# Fitting a two-helix minibinder to Entamoeba cytoplasmic tRNA 2-thiolation protein 1

This site asks a binder to cover nonpolar side chains while accommodating the polar and charged groups that lie among and around them. Burying a nonpolar surface is generally favorable, but stripping water from a polar group is costly unless a new partner replaces it. The site is a mostly helical surface of cytoplasmic tRNA 2-thiolation protein 1 from Entamoeba, and the binder has 66 residues.

Target sequence: MVKCQLCDTNPVCTKTSDGKLICKQCFIDRVEKLVHQCIDEFQLIYPTDHIVIGVSGGKDSTALATMLARIEKRWPSGAKYTLVAVDEGIVGYRDKSLECVRWLQNYLQLPLEIISYIETYGMTMDEIVTRGGKNACSYCGVLRRQCLEKAAIKVGANVIATGHNGDDVAETVLMNFLRGDVARLERCKSLKRELEREDGIIRIKPFSLLTQKEVVLYAHYMKLQYFSVECTYAGTAFRGNARTFLQKTQILHPTIIHNCVISNEQAKAELKKEQLKKSQRCTVCGMQSSSSLCQACKMMKELRNGMPKIELK

Starting binder: DREEIRKEIEEIIKELAETFEKMMEIYDILEEKVKSEEEKEKLEKRISKLYEKFMRLFRLAFRLAR

Co-folded model of the target and the binder:
């Protein structure tokens, strides 16, 4: 029986990306320390923060909420946390998602706020897909993001945390290269606190230094309750190719995720401070926007008129 | 000066995309068509060389975009 290379006590359960053979407990401790180091290095959490954790009942968000709660107990920041679940009204998906979210709420003993598409927009995601057709993924991303912002304002939060990991970051960076978007390379986001508008909600990605595999294994070893059903409406061929490339290259070159993420961050260290966008209020919903009609309301207007029209940039 | 840099970055991105496509083609062969361990090792060595080129171009593009 092979013993853990870090504690020399417990049996080996896994092999790290740098080749170490470690037990379950040392793996959990290692991952939580990496997330804590990310929070410290990039100044992600302040004692005065009220942080919304977006939870879907899926693996990534369940692991995120669990890790942030455990890190707060171990290394107190003083920040306050609220779980937020977006109920998109997808038949067959909604009930399973909310069941896992309520389990998580009970497990962590954190406040939970649920915000629904039907109450916010007058339509479920199923109805949006029926009217919007091929553009369903674009609607989903924009509307979900706005729901999280509305919930954050409602509970008095100033920060939203999401479970985007290093694979997600590397994928986005790679796609910007492959699309030939030189201007987007200059505007790729830092790992630090993200603020787009002067009086907007701050966004953080505490998992940015973790791989997808590390998040999966953490959720497994912690025996977290989540569901693994992919979004019914997900998938684009181009983003799938970038994901496939990174997955296959990691087998031979396990540092590619880290290299992509760090290369983008090193480039940002030399840039001058970004100019914040001026904020307006959407005339329809009152949310902060860059124009008189926010992107979510533009989409809902098109859906109600039966002709989808999406501005993509 | 700025125009020359943008043109150079565009050329680097084109070469990155070509390297990406070559690596994807090799991954397809490795998954479906490889018949021997000797052939597998040769293709994996070629992947490693293309990966080194990919990372050099990737880092260079960021450096020039600063």
């Amino acid at each position: 029986m092979v013993k853990c290379q870090l504690c020399d006590t417990n049996p080996v359960c896994t092999k790290t990306s740098d080749g170490k053979l470690i037990c379950k407990q040392c793996f959990i401790d290692r991952v939580e320390k990496l997330v804590h180091q990310c929070i410290d290095e990039f100044q992600l959490i302040y004692p005065t923060d009220h942080i919304v954790i977006g939870v879907s009942g899926g693996k990534d968000s369940t692991a995120l909420a669990t890790m942030l709660a455990r890190i707060e107990k171990r290394w107190p920041s003083g920040a306050k946390y609220t779980l937020v679940a977006v109920d998109e009204g997808i038949v067959g998906y909604r009930d399973k998602s909310l069941e896992c979210v309520r389990w998580l709420q009970n497990y962590l003993q954190l406040p939970l706020e649920i915000i629904s598409y039907i109450e916010t927009y007058g339509m479920t995601m199923d109805e949006i897909v029926t009217r919007g057709g091929k553009n369903a993924c674009s609607y989903c991303g924009v509307l979900r993001r706005q729901c999280l912002e509305k919930a954050a304002i409602k509970v008095g939060a100033n920060v939203i945390a999401t479970g985007h990991n290093g694979d997600d970051v590397a994928e986005t960076v790679l796609m910007n290269f492959l699309r030939g978007d030189v201007a987007r390379l200059e505007r790729c986001k830092s790992l630090k606190r993200e603020l787009e508008r002067e009086d907007g909600i701050i966004r953080i990605k505490p998992f940015s230094l973790l791989t997808q595999k590390e998040v999966v294994l953490y959720a497994h070893y912690m025996k977290l309750q989540y569901f693994s059903v992919e979004c019914t409406y997900a998938g684009t061929a181009f983003r799938g190719n970038a994901r496939t490339f990174l997955q296959k290259t990691q087998i031979l070159h396990p540092t590619i995720i880290h290299n992509c993420v760090i290369s983008n961050e090193q480039a940002k260290a030399e840039l001058k401070k970004e100019q914040l966008k001026k904020s307006q209020r959407c005339t329809v919903c009152g949310m902060q926007s860059s124009s008189s009609l926010c992107q979510a309301c533009k989409m809902m207007k098109e859906l109600r008129n039966g002709m989808p029209k999406i501005e993509l940039k | 000066d700025r125009e020359e840099i943008r043109k150079e970055i565009e050329e680097i991105i084109k070469e990155l995309a070509e390297t990406f496509e070559k690596m994807m083609e090799i991954y397809d062969i490795l998954e479906e068509k490889v018949k021997s361990e000797e052939e597998k090792e040769k293709l994996e060595k070629r992947i490693s060389k293309l990966y080194e080129k990919f990372m050099r171009l990737f880092r260079l593009a960021f450096r020039l975009a600063r």

All structures and outcomes here come from computation, not measurement. Each trial mutates the incumbent, meaning the best design so far. Residues belong to the binder unless identified as the target's.

## Helix 1 and the surface around target F245

Trial 1. E31->D is worth a look, because it leaves predicted binding about where it was. On helix 1, E31 forms a salt bridge with target K248, and aspartate keeps it despite being one methylene shorter. Elsewhere, L16 loses contact with target F177 at no evident cost. The starting design remains the incumbent.

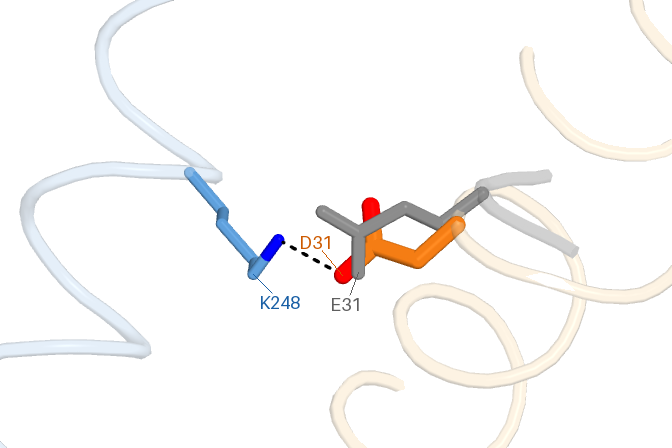
E31->D beside target K248, with the old side chain in gray, the new one in orange and the target in blue. Here and below, any dashes link polar atoms that lie close in one sampled model; some don't hold up in repeat predictions, and the text doesn't count them.

Trial 2. In the variant with I13->E, M24->V and Y27->W, predicted recognition of the target is far poorer. All three positions lie on helix 1. In the incumbent, I13 rests on target F177 and G180, M24 meets target T244 and F245, and Y27 lies against target K248 and T249, hydrogen bonding to the latter.

The variant cannot be placed reliably on the target, so its contacts are unknown. A charge beside an aromatic ring, a shorter side chain and a lost hydroxyl are all plausible liabilities, but this trial cannot separate them. None of the mutations is kept.

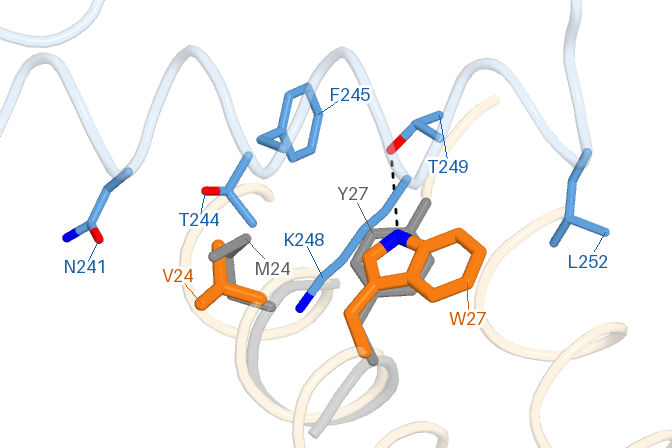
Y27->W and M24->V with target N241, T244, F245, K248, T249 and L252.

Trial 3. As for F54->L, the binder ends up with far worse predicted binding. F54 reaches from helix 2 to target L174 and F245, whereas the leucine variant has no dependable bound arrangement. Leucine is also hydrophobic, so the size or flat aromatic face of phenylalanine probably matters here. F54 stays.

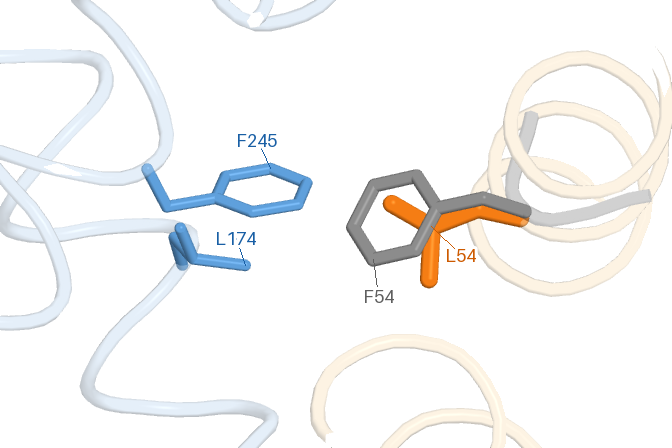
F54->L with target L174 and F245.

## Around target F177 and the adjoining loop

Trial 4. I13->M renders the binder more potent in predicted binding. Methionine keeps isoleucine's contacts with target F177 and G180 and extends to target D181 and V182. Its longer, unbranched side chain probably follows this loop more closely. The gain comes even though R66 loses its salt bridge to target E270, and the variant becomes the incumbent.

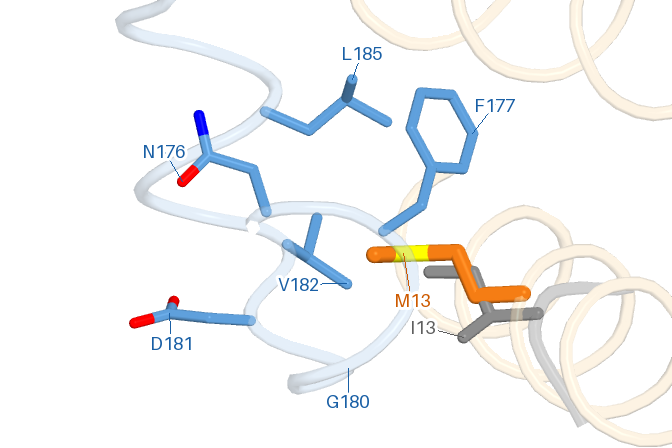
I13->M with target N176, F177, G180, D181, V182 and L185.

Trial 5. The combination of E10->D, E44->Q and F62->S is worth a look, because it is predicted to impair binding. On helix 1, E10 lies against target V182, while D10 only grazes target G180 and V182. On helix 2, Q44 preserves the contact with target L252.

The largest change is at F62, which nestles among target V173, F177, L185, C188, S263, N264 and A267. Serine merely brushes part of that surface. Losing the ring is the likeliest cause, although it is not tested alone. The incumbent stands.

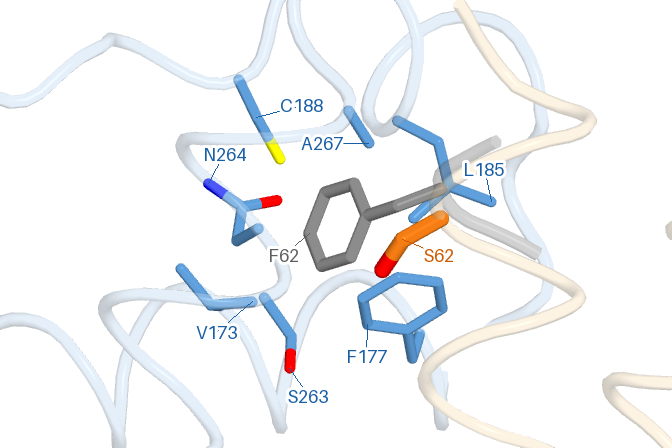
F62->S with target V173, F177, L185, C188, S263, N264 and A267.

## Helix 1 methionines and the polar contacts

Trial 6. In the variant with M23->V and S48->M, computed recognition of the target is far poorer. M23 on helix 1 touches target F245, and S48 on helix 2 hydrogen bonds to target H253. No trustworthy complex emerges for the variant. Valine may fall short of the ring, and methionine lacks serine's hydroxyl, but either mutation or both could be responsible. Both are dropped.

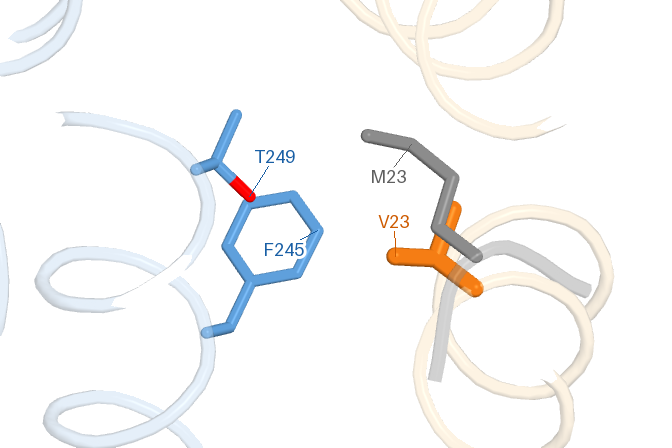
M23->V with target F245 and T249.

Trial 7. As for R6->Q with M13->N, the binder is expected to end up binding worse. On helix 1, Q6 still touches target V182 but loses arginine's salt bridge to target E186. N13 retains only target G180 from methionine's contacts.

Elsewhere, E10, L16 and F62 lose touch with target V182, F177 and L185, respectively, while R66 regains its bridge to target E270. A short polar amide seems a poor cover for this largely nonpolar patch, though the change at position 6 could also contribute. Neither mutation is carried forward.

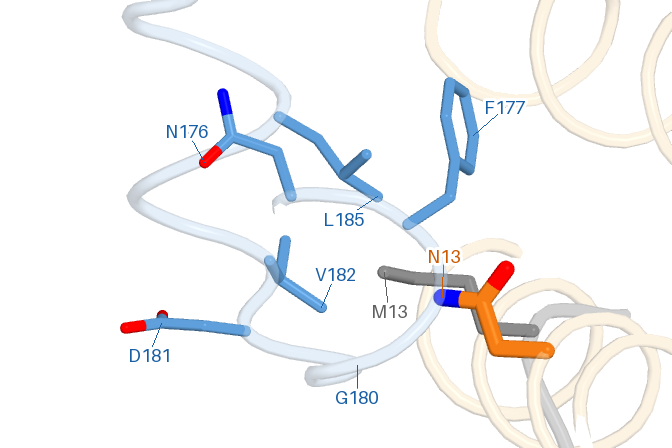
M13->N with target N176, F177, G180, D181, V182 and L185.

Trial 8. S48->H renders the binder neither more nor less potent in the prediction. Histidine lies against target H253, replacing serine's hydrogen bond with packing. That bond therefore seems replaceable, and its loss alone is a weak explanation for trial 6. The incumbent keeps S48.

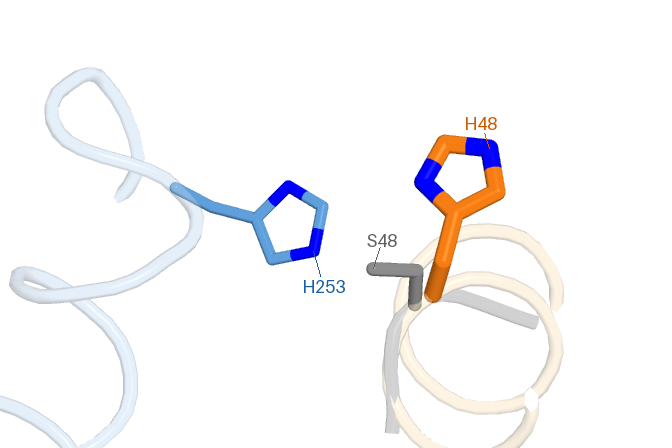
S48->H with target H253.

Trial 9. R6->N is worth a look, because it hardly moves predicted binding. Asparagine gives up the salt bridge to target E186 and only skims target V182. Since the bridge appears dispensable, M13->N becomes the stronger suspect in trial 7. R6 is retained.

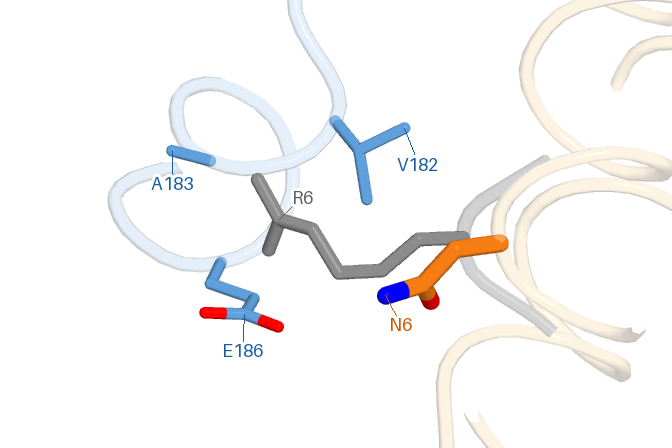
R6->N with target V182, A183 and E186.

Trial 10. In the E31->D variant, now built on the incumbent carrying M13, modelled recognition of the target is intact. Either acid again pairs with target K248, perhaps because the flexible lysine accommodates both lengths. E31 stays.

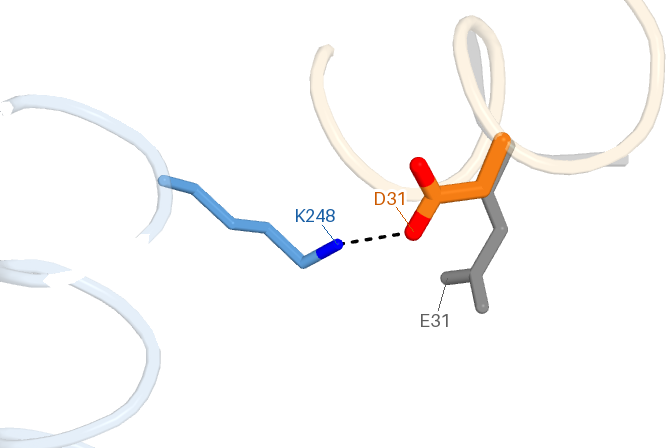
E31->D with target K248.

## The nonpolar center

Trial 11. As for F20->Y, E32->H and F58->I together, the binder ends up with better predicted binding. On helix 1, Y20 keeps target L178 and F245 as neighbors and trades target N241 for target L174. On helix 2, F58 contacts target V173, F177, C260 and S263, of which the smaller I58 keeps only F177. Position 32 has no persistent partner on the target before or after.

Meanwhile, Y27 gains contact with target F245, and M24 loses target T244. The helices may be settling into a better fit, but the contacts do not clearly explain the gain, and no single mutation can take the credit. All three enter the incumbent.

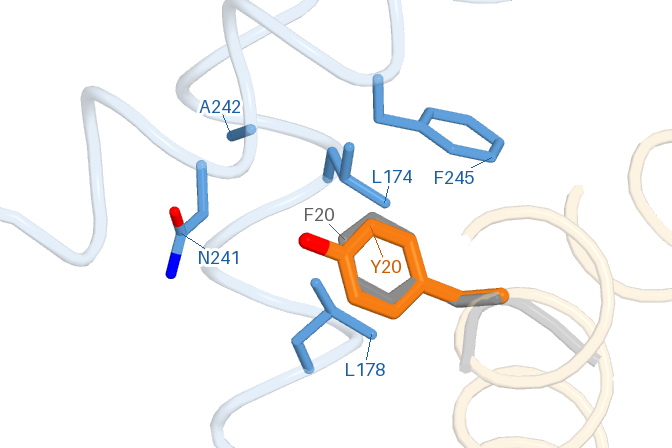
F20->Y with target L174, L178, N241, A242 and F245.

## The rim near target E186, E270 and H253

Trial 12. Pairing E10->R with R66->A renders the binder more potent in computed binding. R10 leans on target V182, as glutamate does. R66, at the binder's C-terminus, lies against target A267 and E270, with a hydrogen bond to the backbone of the former and a salt bridge to the latter. Alanine gives these up and makes only glancing contact with target K268 and L271.

On helix 1, R2 gains a salt bridge to target E186, and R6 gains packing against the same residue. Reversing the charge at position 10 may help this end of the helix approach the target's acid, but the two mutations are not tested separately. Both join the incumbent.

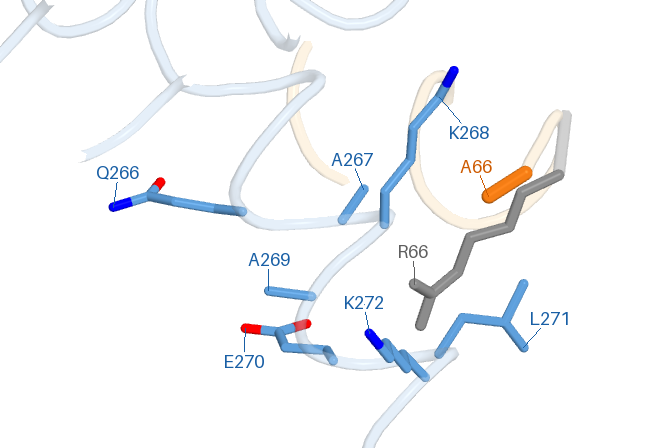
R66->A with target residues Q266 through K272.

Trial 13. A65->L is worth a look, because it leaves expected binding essentially unchanged. At the end of helix 2, both alanine and leucine contact target L185 and E186, while R6 loses its packing against target E186. The extra bulk finds no new partner, and A65 remains.

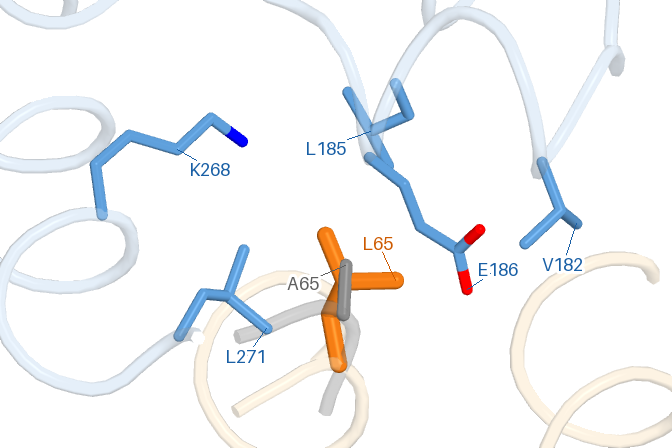
A65->L with target V182, L185, E186, K268 and L271.

Trial 14. In the S48->D variant, predicted recognition of the target is about the same. Aspartate preserves the hydrogen bond to target H253 and also rests against it, without evident benefit. This position appears to accept several polar side chains, and the incumbent is unchanged.

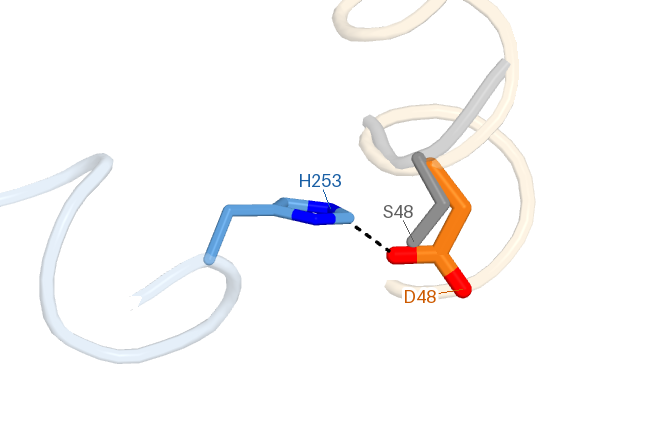
S48->D with target H253.

## What this target wants from a binder

The best design is the incumbent from trial 12, carrying E10->R, I13->M, F20->Y, E32->H, F58->I and R66->A. It is predicted to bind far better than the start, and its interface is modelled with confidence.

Final binder: DREEIRKEIREIMKELAETYEKMMEIYDILEHKVKSEEEKEKLEKRISKLYEKFMRLIRLAFRLAA

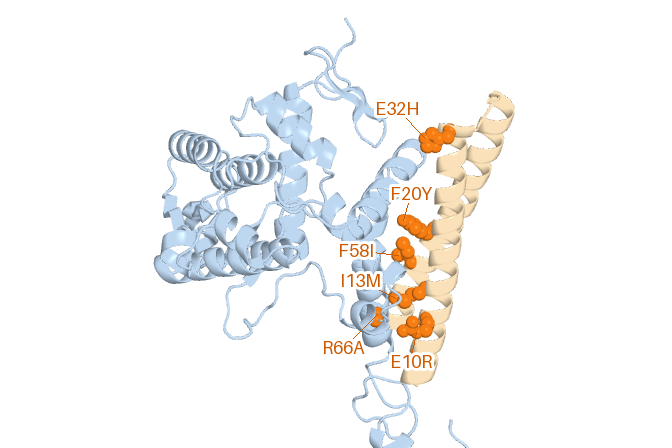
The final complex, with the target in pale blue, the binder in pale orange and side chains that differ from the start as orange spheres.

The predictions favor a hydrophobic face whose side chains match the target in shape. The clearest evidence comes from single mutations: phenylalanine at 54, against target L174 and F245, and methionine at 13, along the target's stretch from F177 to V182. Grouped mutations give weaker support for keeping aromatic F62 and Y27 and flexible M23 and M24. Y20 and I58 are favored as part of a set with H32, so a larger side chain is not always needed.

At the rim, the predictions allow more freedom: either acid at 31, serine, histidine or aspartate at 48, arginine or asparagine at 6, and alanine or leucine at 65. They favor R10 together with A66, in a design where R2 and R6 pair with target E186 and R63 pairs with target E270.

They argue against replacing F54 with leucine and, less directly, against short polar or acidic residues at 13, serine at 62, and the combinations that put valine at 23 or 24. Overall, they favor securing the nonpolar fit before tuning individual salt bridges.